The target is the S23 ribosomal protein from an unclassified Parcubacteria group organism.

Target sequence: MWLNILPHFPKLTRYSLGEKINLSFIELAELILTAGFASREMKLPIIQKACLKLDVLKFFMRLAWELKAIDNKKFAPISAPLVEVGKMLGGWQKQLTKNSSY

Starting binder sequence: MKKKKKKDDLDSTIKAMIQLIKRIAEYLYKRMKSGDDDDDKAFRKLALSFIRALRSFLAAFFDDDDDDEEVKKKAKELKKLLKEILKILKKQ

Here is the predicted structure of the unmutated complex.
């Protein structure tokens, strides 16, 4: 109950973390789209960058949960699909590495 | 002051997301017509998982009563767009 002393802390934290999380989603969306458009040889570095951006997004999501800006009911449904995004990025990265190794 | 800047930043972020998601949908539509190579399949899987994550985030983050009414409205528009894209992905 340490947040009882700061009754507006979750709201204020939500706005600043929310903006960072939204920006992370934007950057990830942009990289996904760019990977779709890009030539085959350019897809791999874009997907690698997307993996890094996903890690940053996961970090902000965990931070939001730890700071009580979101509760378990909100965090868990978001966390599971983000794990799946990581699996899809990893799978595509592996595919690109094998196919572009010539 | 700071309140206006935060609202403008969040508003423009959601607008940018809507545009990016529309372009992802446009690309999916074009590629589904032209072929089904490994990159198209990987893109589709990635887009699907990303859209699901974004939907969950919008549902959790913008269901709070404290959010601005304009932000809630744009978030609802984005949720509707994501549903439409998921419908396209399911047809394939």
């Amino acid at each position: 109950m340490w947040l009882n002393i700061l009754p507006h802390f979750p709201k204020l934290t939500r706005y600043s973390l929310g903006e960072k999380i939204n920006l992370s989603f934007i950057e990830l969306a942009e990289l996904i789209l760019t990977a779709g458009f890009a030539s085959r040889e350019m897809k791999l570095p874009i997907i690698q960058k997307a993996c890094l951006k996903l890690d940053v997004l996961k970090f902000f999501m965990r931070l939001a949960w730890e700071l009580k800006a979101i509760d378990n009911k909100k965090f868990a449904p978001i966390s599971a699909p983000l794990v799946e995004v990581g699996k899809m990025l990893g799978g595509w990265q592996k595919q690109l590495t094998k196919n572009s190794s010539y | 002051m700071k309140k206006k800047k935060k609202k403008d930043d969040l508003d423009s972020t959601i607008k940018a997301m809507i545009q990016l998601i529309k372009r992802i949908a446009e690309y999916l539509y074009k590629r589904m017509k032209s072929g089904d190579d490994d990159d198209d399949k990987a893109f589709r899987k990635l887009a699907l998982s990303f859209i699901r994550a974004l939907r969950s985030f919008l549902a959790a983050f913008f269901d709070d009563d404290d959010d601005d009414e304009e932000v809630k409205k744009k978030a609802k528009e984005l949720k509707k767009l994501l549903k439409e894209i998921l419908k396209i992905l399911k047809k394939q």

All structures and binding outcomes here were computed, and none has been measured.

The first candidate combined Leu20Ile and Ala60Asp, and it was predicted to perform like the parent sequence, meaning the best design so far. In the binder's first helix, Leu20 had rested against target Ile26, Ala29 and Glu30, and isoleucine kept the contacts with Ala29 and Glu30. In the second helix, Ala60 had packed on target Lys74 and Ile78, whereas aspartate only grazed Lys74 despite their opposite charges. The lost packing seemed to cost little, but neither substitution was kept.

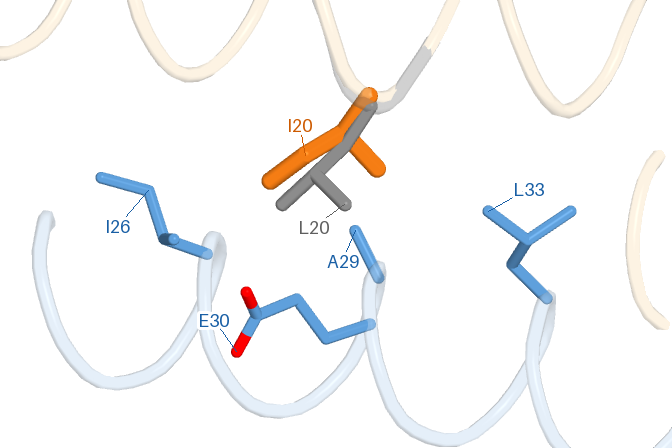
Leu20Ile beside target Ile26, Ala29, Glu30 and Leu33, with the old side chain in gray, the new one in orange and target residues in blue. The close-ups each come from a single predicted structure, whose polar contacts are dashed; some don't hold up in repeat predictions, and the text doesn't count them.

In comparison to the parent sequence, the binder carrying Asp64Ser showed no change in predicted affinity. This loop aspartate had only brushed target Lys74, and serine made similarly faint contact with Arg14 and Lys74. The charge apparently contributed little in this setting, and Asp64 stayed.

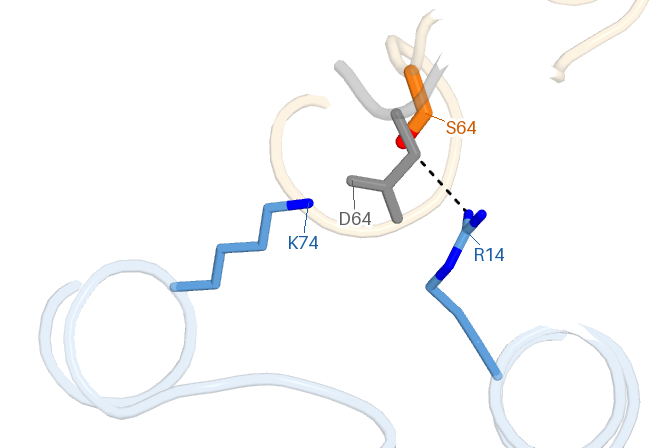
Asp64Ser near target Arg14 and Lys74.

With Leu46Asp, the binder was expected to bind the target far less readily. Leu46, in the second helix, had nestled among target Ile32, Met88, Leu89 and Trp92, while the aspartate variant could not be placed reliably on the target. Burying a carboxylate among such greasy side chains strips away its water without offering a countercharge, which probably explained the result. Leucine was retained.

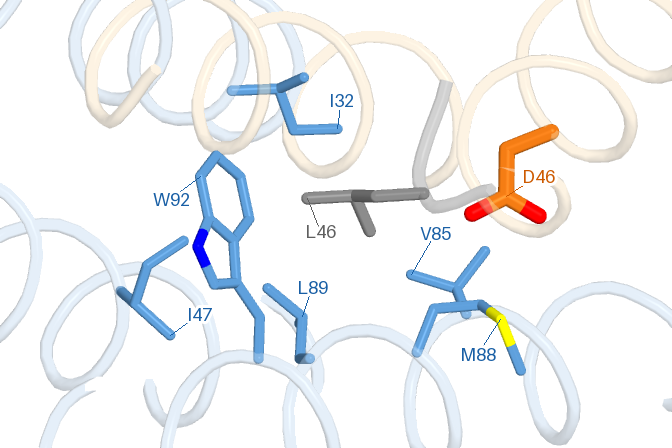
Leu46Asp laid onto the parent's pose, with target Ile32, Ile47, Val85, Met88, Leu89 and Trp92.

Phe50Ser gave what was likely a much poorer binder than the parent sequence. One helical turn beyond Leu46, the ring of Phe50 had covered target Phe25, Leu28, Ala29 and Ile32. With serine, no trustworthy bound arrangement emerged. A small polar side chain presumably left this hydrophobic patch unfilled, and the substitution was dropped.

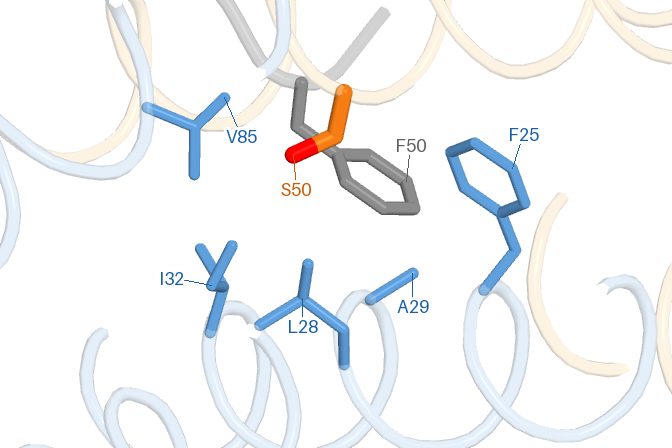
Phe50Ser with target Phe25, Leu28, Ala29, Ile32 and Val85.

Thr13Glu and Phe50Gly were assessed together, and the binder was predicted to underperform the parent sequence by a wide margin. Thr13, in the first helix, had lain against target Asn22 and Ile26, and glycine at position 50 removed the whole side chain from the patch around target Phe25. The modelled complex was too uncertain to show new contacts. Given the serine result, losing the ring could have been enough, so the effect of Glu13 remained unknown. Both were discarded.

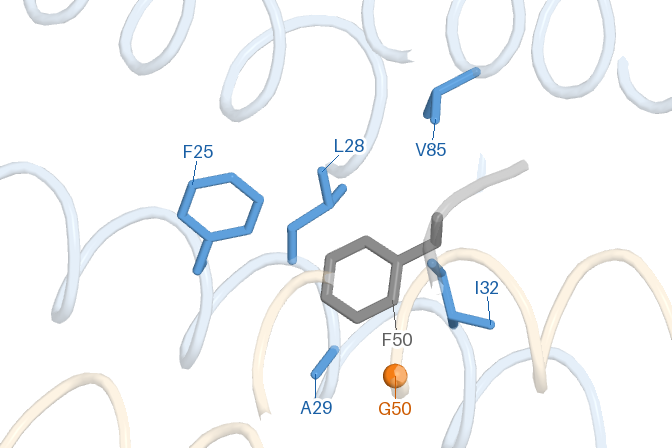
Phe50Gly laid onto the parent's pose, with target Phe25, Leu28, Ala29, Ile32 and Val85.

Compared with the parent sequence, the binder carrying Ile14Leu showed a gain in predicted affinity. Neither side chain at this first-helix position made lasting contact with the target, so the contacts did not explain the gain. Leucine generally suits a helix better than the beta-branched isoleucine and may have steadied the binder's own fold. This candidate became the parent sequence.

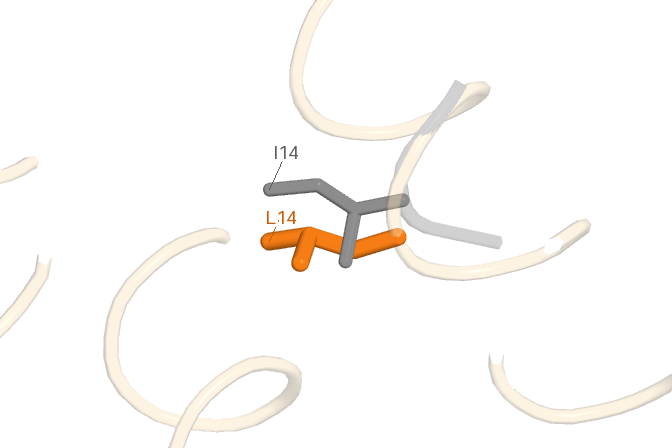
Ile14Leu in the binder, with no target residue close enough to be drawn.

After Leu10Ile, the binder was expected to bind the target as before. Leu10, in the first helix, had just reached target Asn22, and isoleucine had no consistent partner on the target. So marginal a contact was apparently dispensable, and the parent kept its leucine.

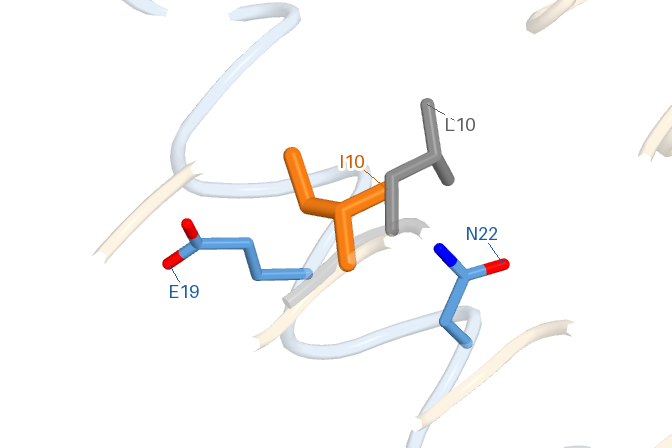
Leu10Ile near target Glu19 and Asn22.

Tyr27Thr with Phe43Leu made a binder predicted to be poorer than the parent sequence. Tyr27, in the first helix, had hydrogen-bonded to the backbone of target Gly36 and packed against Gly36 and Phe37, whereas threonine touched Leu33 and Phe37. In the second helix, Phe43 had spanned target Ile32, Gly36 and Trp92, but leucine reached only Ile32.

Elsewhere, binder Arg31 picked up a hydrogen bond to the Gly36 backbone and binder Asp39 formed a salt bridge with target Lys43, while binder Arg23 and Ser49 lost packing. Reduced aromatic coverage was a plausible cause of the decline, although the two substitutions could not be separated. Neither was carried forward.

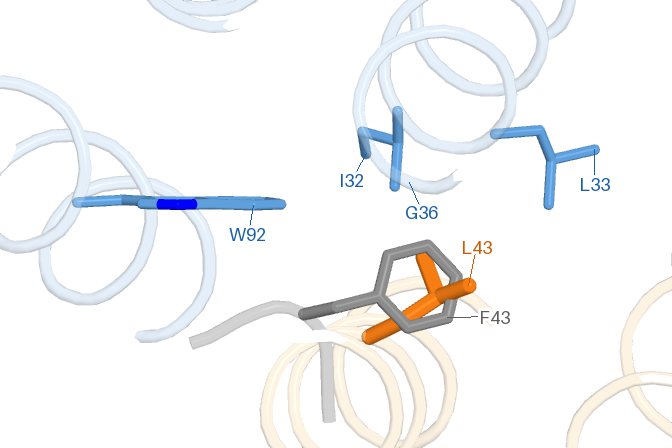
Phe43Leu with target Ile32, Leu33, Gly36 and Trp92.

The next candidate paired Phe43Met with Phe61Ile and was predicted to fall far short of the parent sequence. Methionine preserved the contacts of position 43 with target Ile32, Gly36 and Trp92. Phe61, late in the second helix, had packed on target Ile70 and Ile78, while isoleucine lost both and merely skimmed Asn22. New packing by binder Leu46, Arg52 and Ala53 did not compensate. The contacts pointed toward position 61, where a shorter, branched side chain may have lacked the reach, but no candidate isolated it. Both phenylalanines stayed.

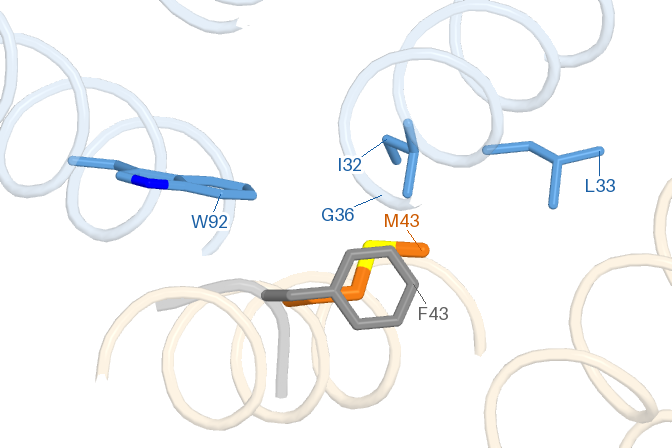
Phe43Met with target Ile32, Leu33, Gly36 and Trp92.

Relative to the parent sequence, the binder carrying Lys45Val and Phe50Val showed a large loss of predicted affinity. Lys45, in the second helix, had leaned on target Met88, and Phe50 had filled the patch running from target Phe25 to Ile32. The variant had no dependable binding pose and was set aside. Although Lys45Val may have contributed, the result suggested that position 50 needed bulk as well as hydrophobic character.

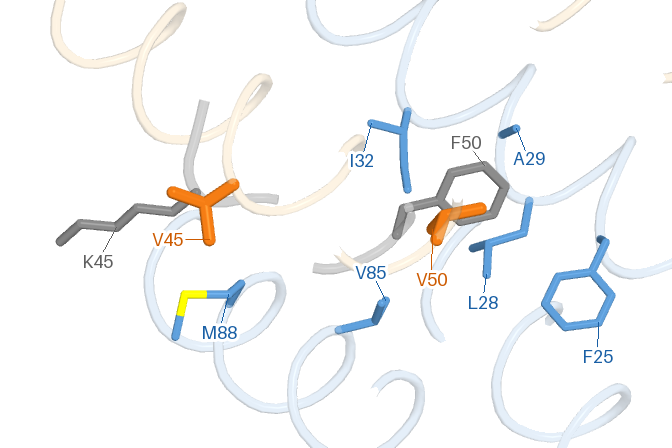
Phe50Val and Lys45Val with target Phe25, Leu28, Ala29, Ile32, Val85 and Met88.

With Leu20Pro and Tyr27Ile, the binder was expected to bind the target more readily. Where Leu20 had packed on target Ile26, Ala29 and Glu30, proline lightly touched Ile26, Ala29 and Leu33. Ile27 gave up the tyrosine's hydrogen bond to target Gly36 and sat against Leu33 and Phe37, suitably nonpolar partners.

Nearer the binder's N terminus, Lys7 and Leu10 gained packing on target Tyr15, and Asp9 on target Glu19, while binder Thr13, Met17 and Ser49 lost some contact. Proline usually disturbs a helix, and here it may have shifted how the first helix lay on the target, but neither substitution could be credited alone. Both joined Leu14 in the parent sequence.

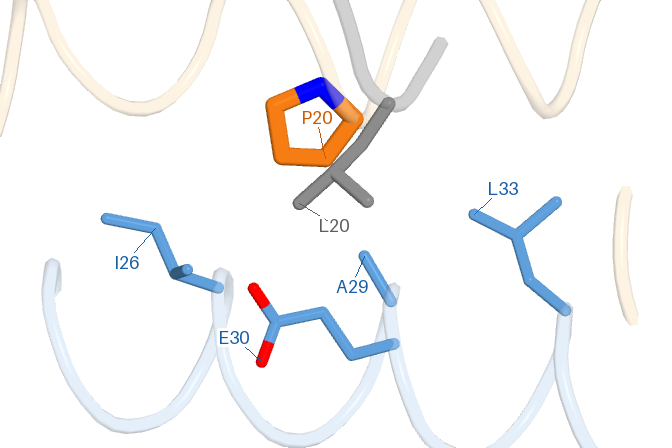
Leu20Pro with target Ile26, Ala29, Glu30 and Leu33.

Asp9Glu with Asp67Asn yielded a binder predicted to be far poorer than the parent sequence. In the first helix, Glu9 remained near the like charge of target Glu19 and lost the packing that aspartate had made there. In the loop, Asp67 had formed a salt bridge with target Arg14 and had both hydrogen-bonded to and packed on Tyr15. Neutral asparagine scarcely touched either, and several packing contacts shifted elsewhere. Losing the salt bridge was a reasonable explanation, though Glu9 may have shared the blame. Both aspartates were retained.

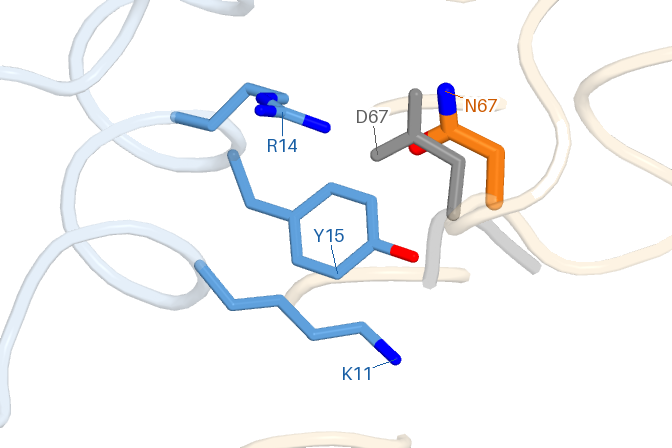
Asp67Asn with target Lys11, Arg14 and Tyr15.

When Ala42Pro was assessed, the binder was predicted to underperform the parent sequence severely. Ala42 had sat against target Trp92, and proline held no stable target contact. Binder Leu46, Arg52 and Ala53 gained packing, while Lys7, Asp9 and Leu10 lost some. Lacking a backbone amide hydrogen, proline may have distorted the second helix where it met the tryptophan. Alanine stayed.

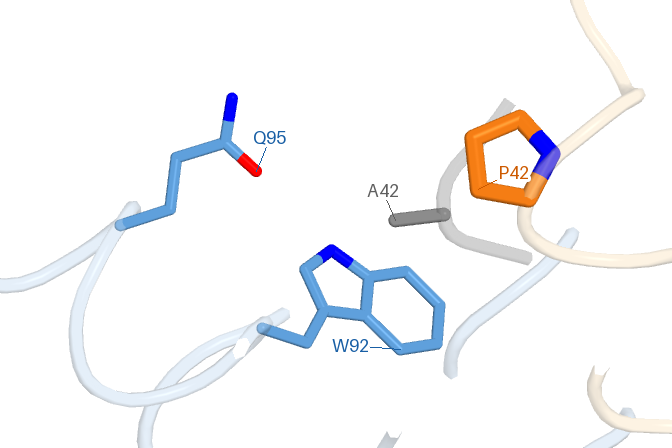
Ala42Pro near target Trp92 and Gln95.

In comparison to the parent sequence, the binder carrying Lys45Gly showed a loss of computed affinity. Lysine had packed against target Met88, which glycine hardly reached. Binder Ala60 also lost its backbone hydrogen bond to target Lys74, and binder Phe61 its contact with Ile78. The lysine's long hydrocarbon stem probably supplied useful packing, and glycine may also have loosened the helix. The substitution was not kept.

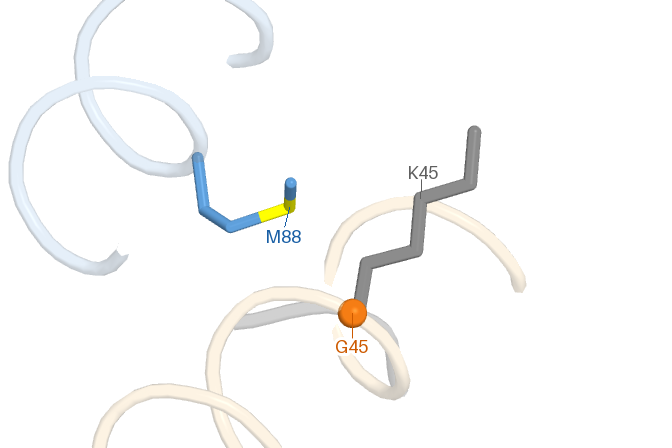
Lys45Gly beside target Met88.

Given Asp63Asn, the binder was predicted to bind about as readily as before. This loop residue hydrogen-bonded to target Lys74 through its backbone, and asparagine did the same, which could explain why the charge was dispensable. Binder Lys6 gained a salt bridge with target Glu19, while binder Ala60 lost its hydrogen bond to Lys74. The parent sequence was left unchanged.

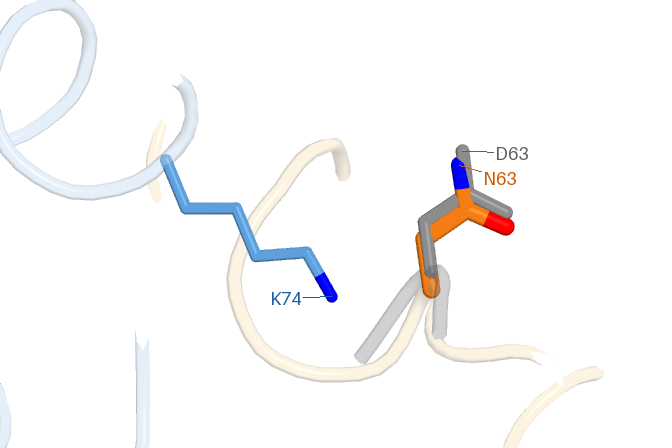
Asp63Asn beside target Lys74.

Asp11Leu produced a binder predicted to be better than the parent sequence. Neither residue at this first-helix position engaged the target steadily, and packing was actually lost between binder Lys7 and target Tyr15, Asp9 and target Glu19, and Phe61 and target Ala64. The contacts therefore offered no explanation, although leucine's greater helix propensity might have helped. The substitution was kept.

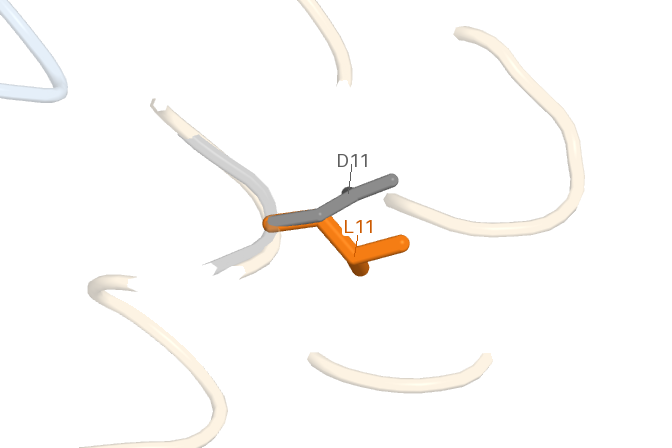
Asp11Leu in the binder, with no target residue close enough to be drawn.

That candidate was the best overall. It carried Asp11Leu, Ile14Leu, Leu20Pro and Tyr27Ile, had a confidently modelled interface, and was predicted to bind far better than the starting design.

Final binder sequence: MKKKKKKDDLLSTLKAMIQPIKRIAEILYKRMKSGDDDDDKAFRKLALSFIRALRSFLAAFFDDDDDDEEVKKKAKELKKLLKEILKILKKQ

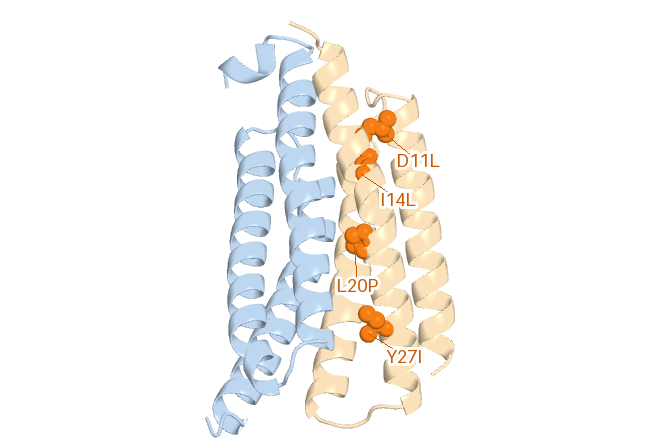
The whole final complex, with the target in pale blue, the binder in pale orange and the side chains that differ from the start as orange spheres.

For this target, the predictions favored large hydrophobic side chains along the binder's second helix. The clearest cases were Leu46, against target Ile32, Met88, Leu89 and Trp92, and Phe50, against target Phe25, Leu28, Ala29 and Ile32. Binder Phe43 and Phe61 also looked worth keeping, though they were changed only in paired substitutions. Beside this core, the models preferred alanine to proline at position 42, facing target Trp92, and lysine's long side chain to glycine at position 45, facing target Met88.

In the binder's loop, the predictions supported an acidic residue at position 67 near target Arg14 and Tyr15, again on paired evidence, while positions 63 and 64 each tolerated a neutral replacement when tried. In the first helix they favored leucines at positions 11 and 14, away from the target, and Pro20 together with Ile27. The changes they discouraged most were a negative charge at position 46, a small side chain at position 50 and a proline at position 42.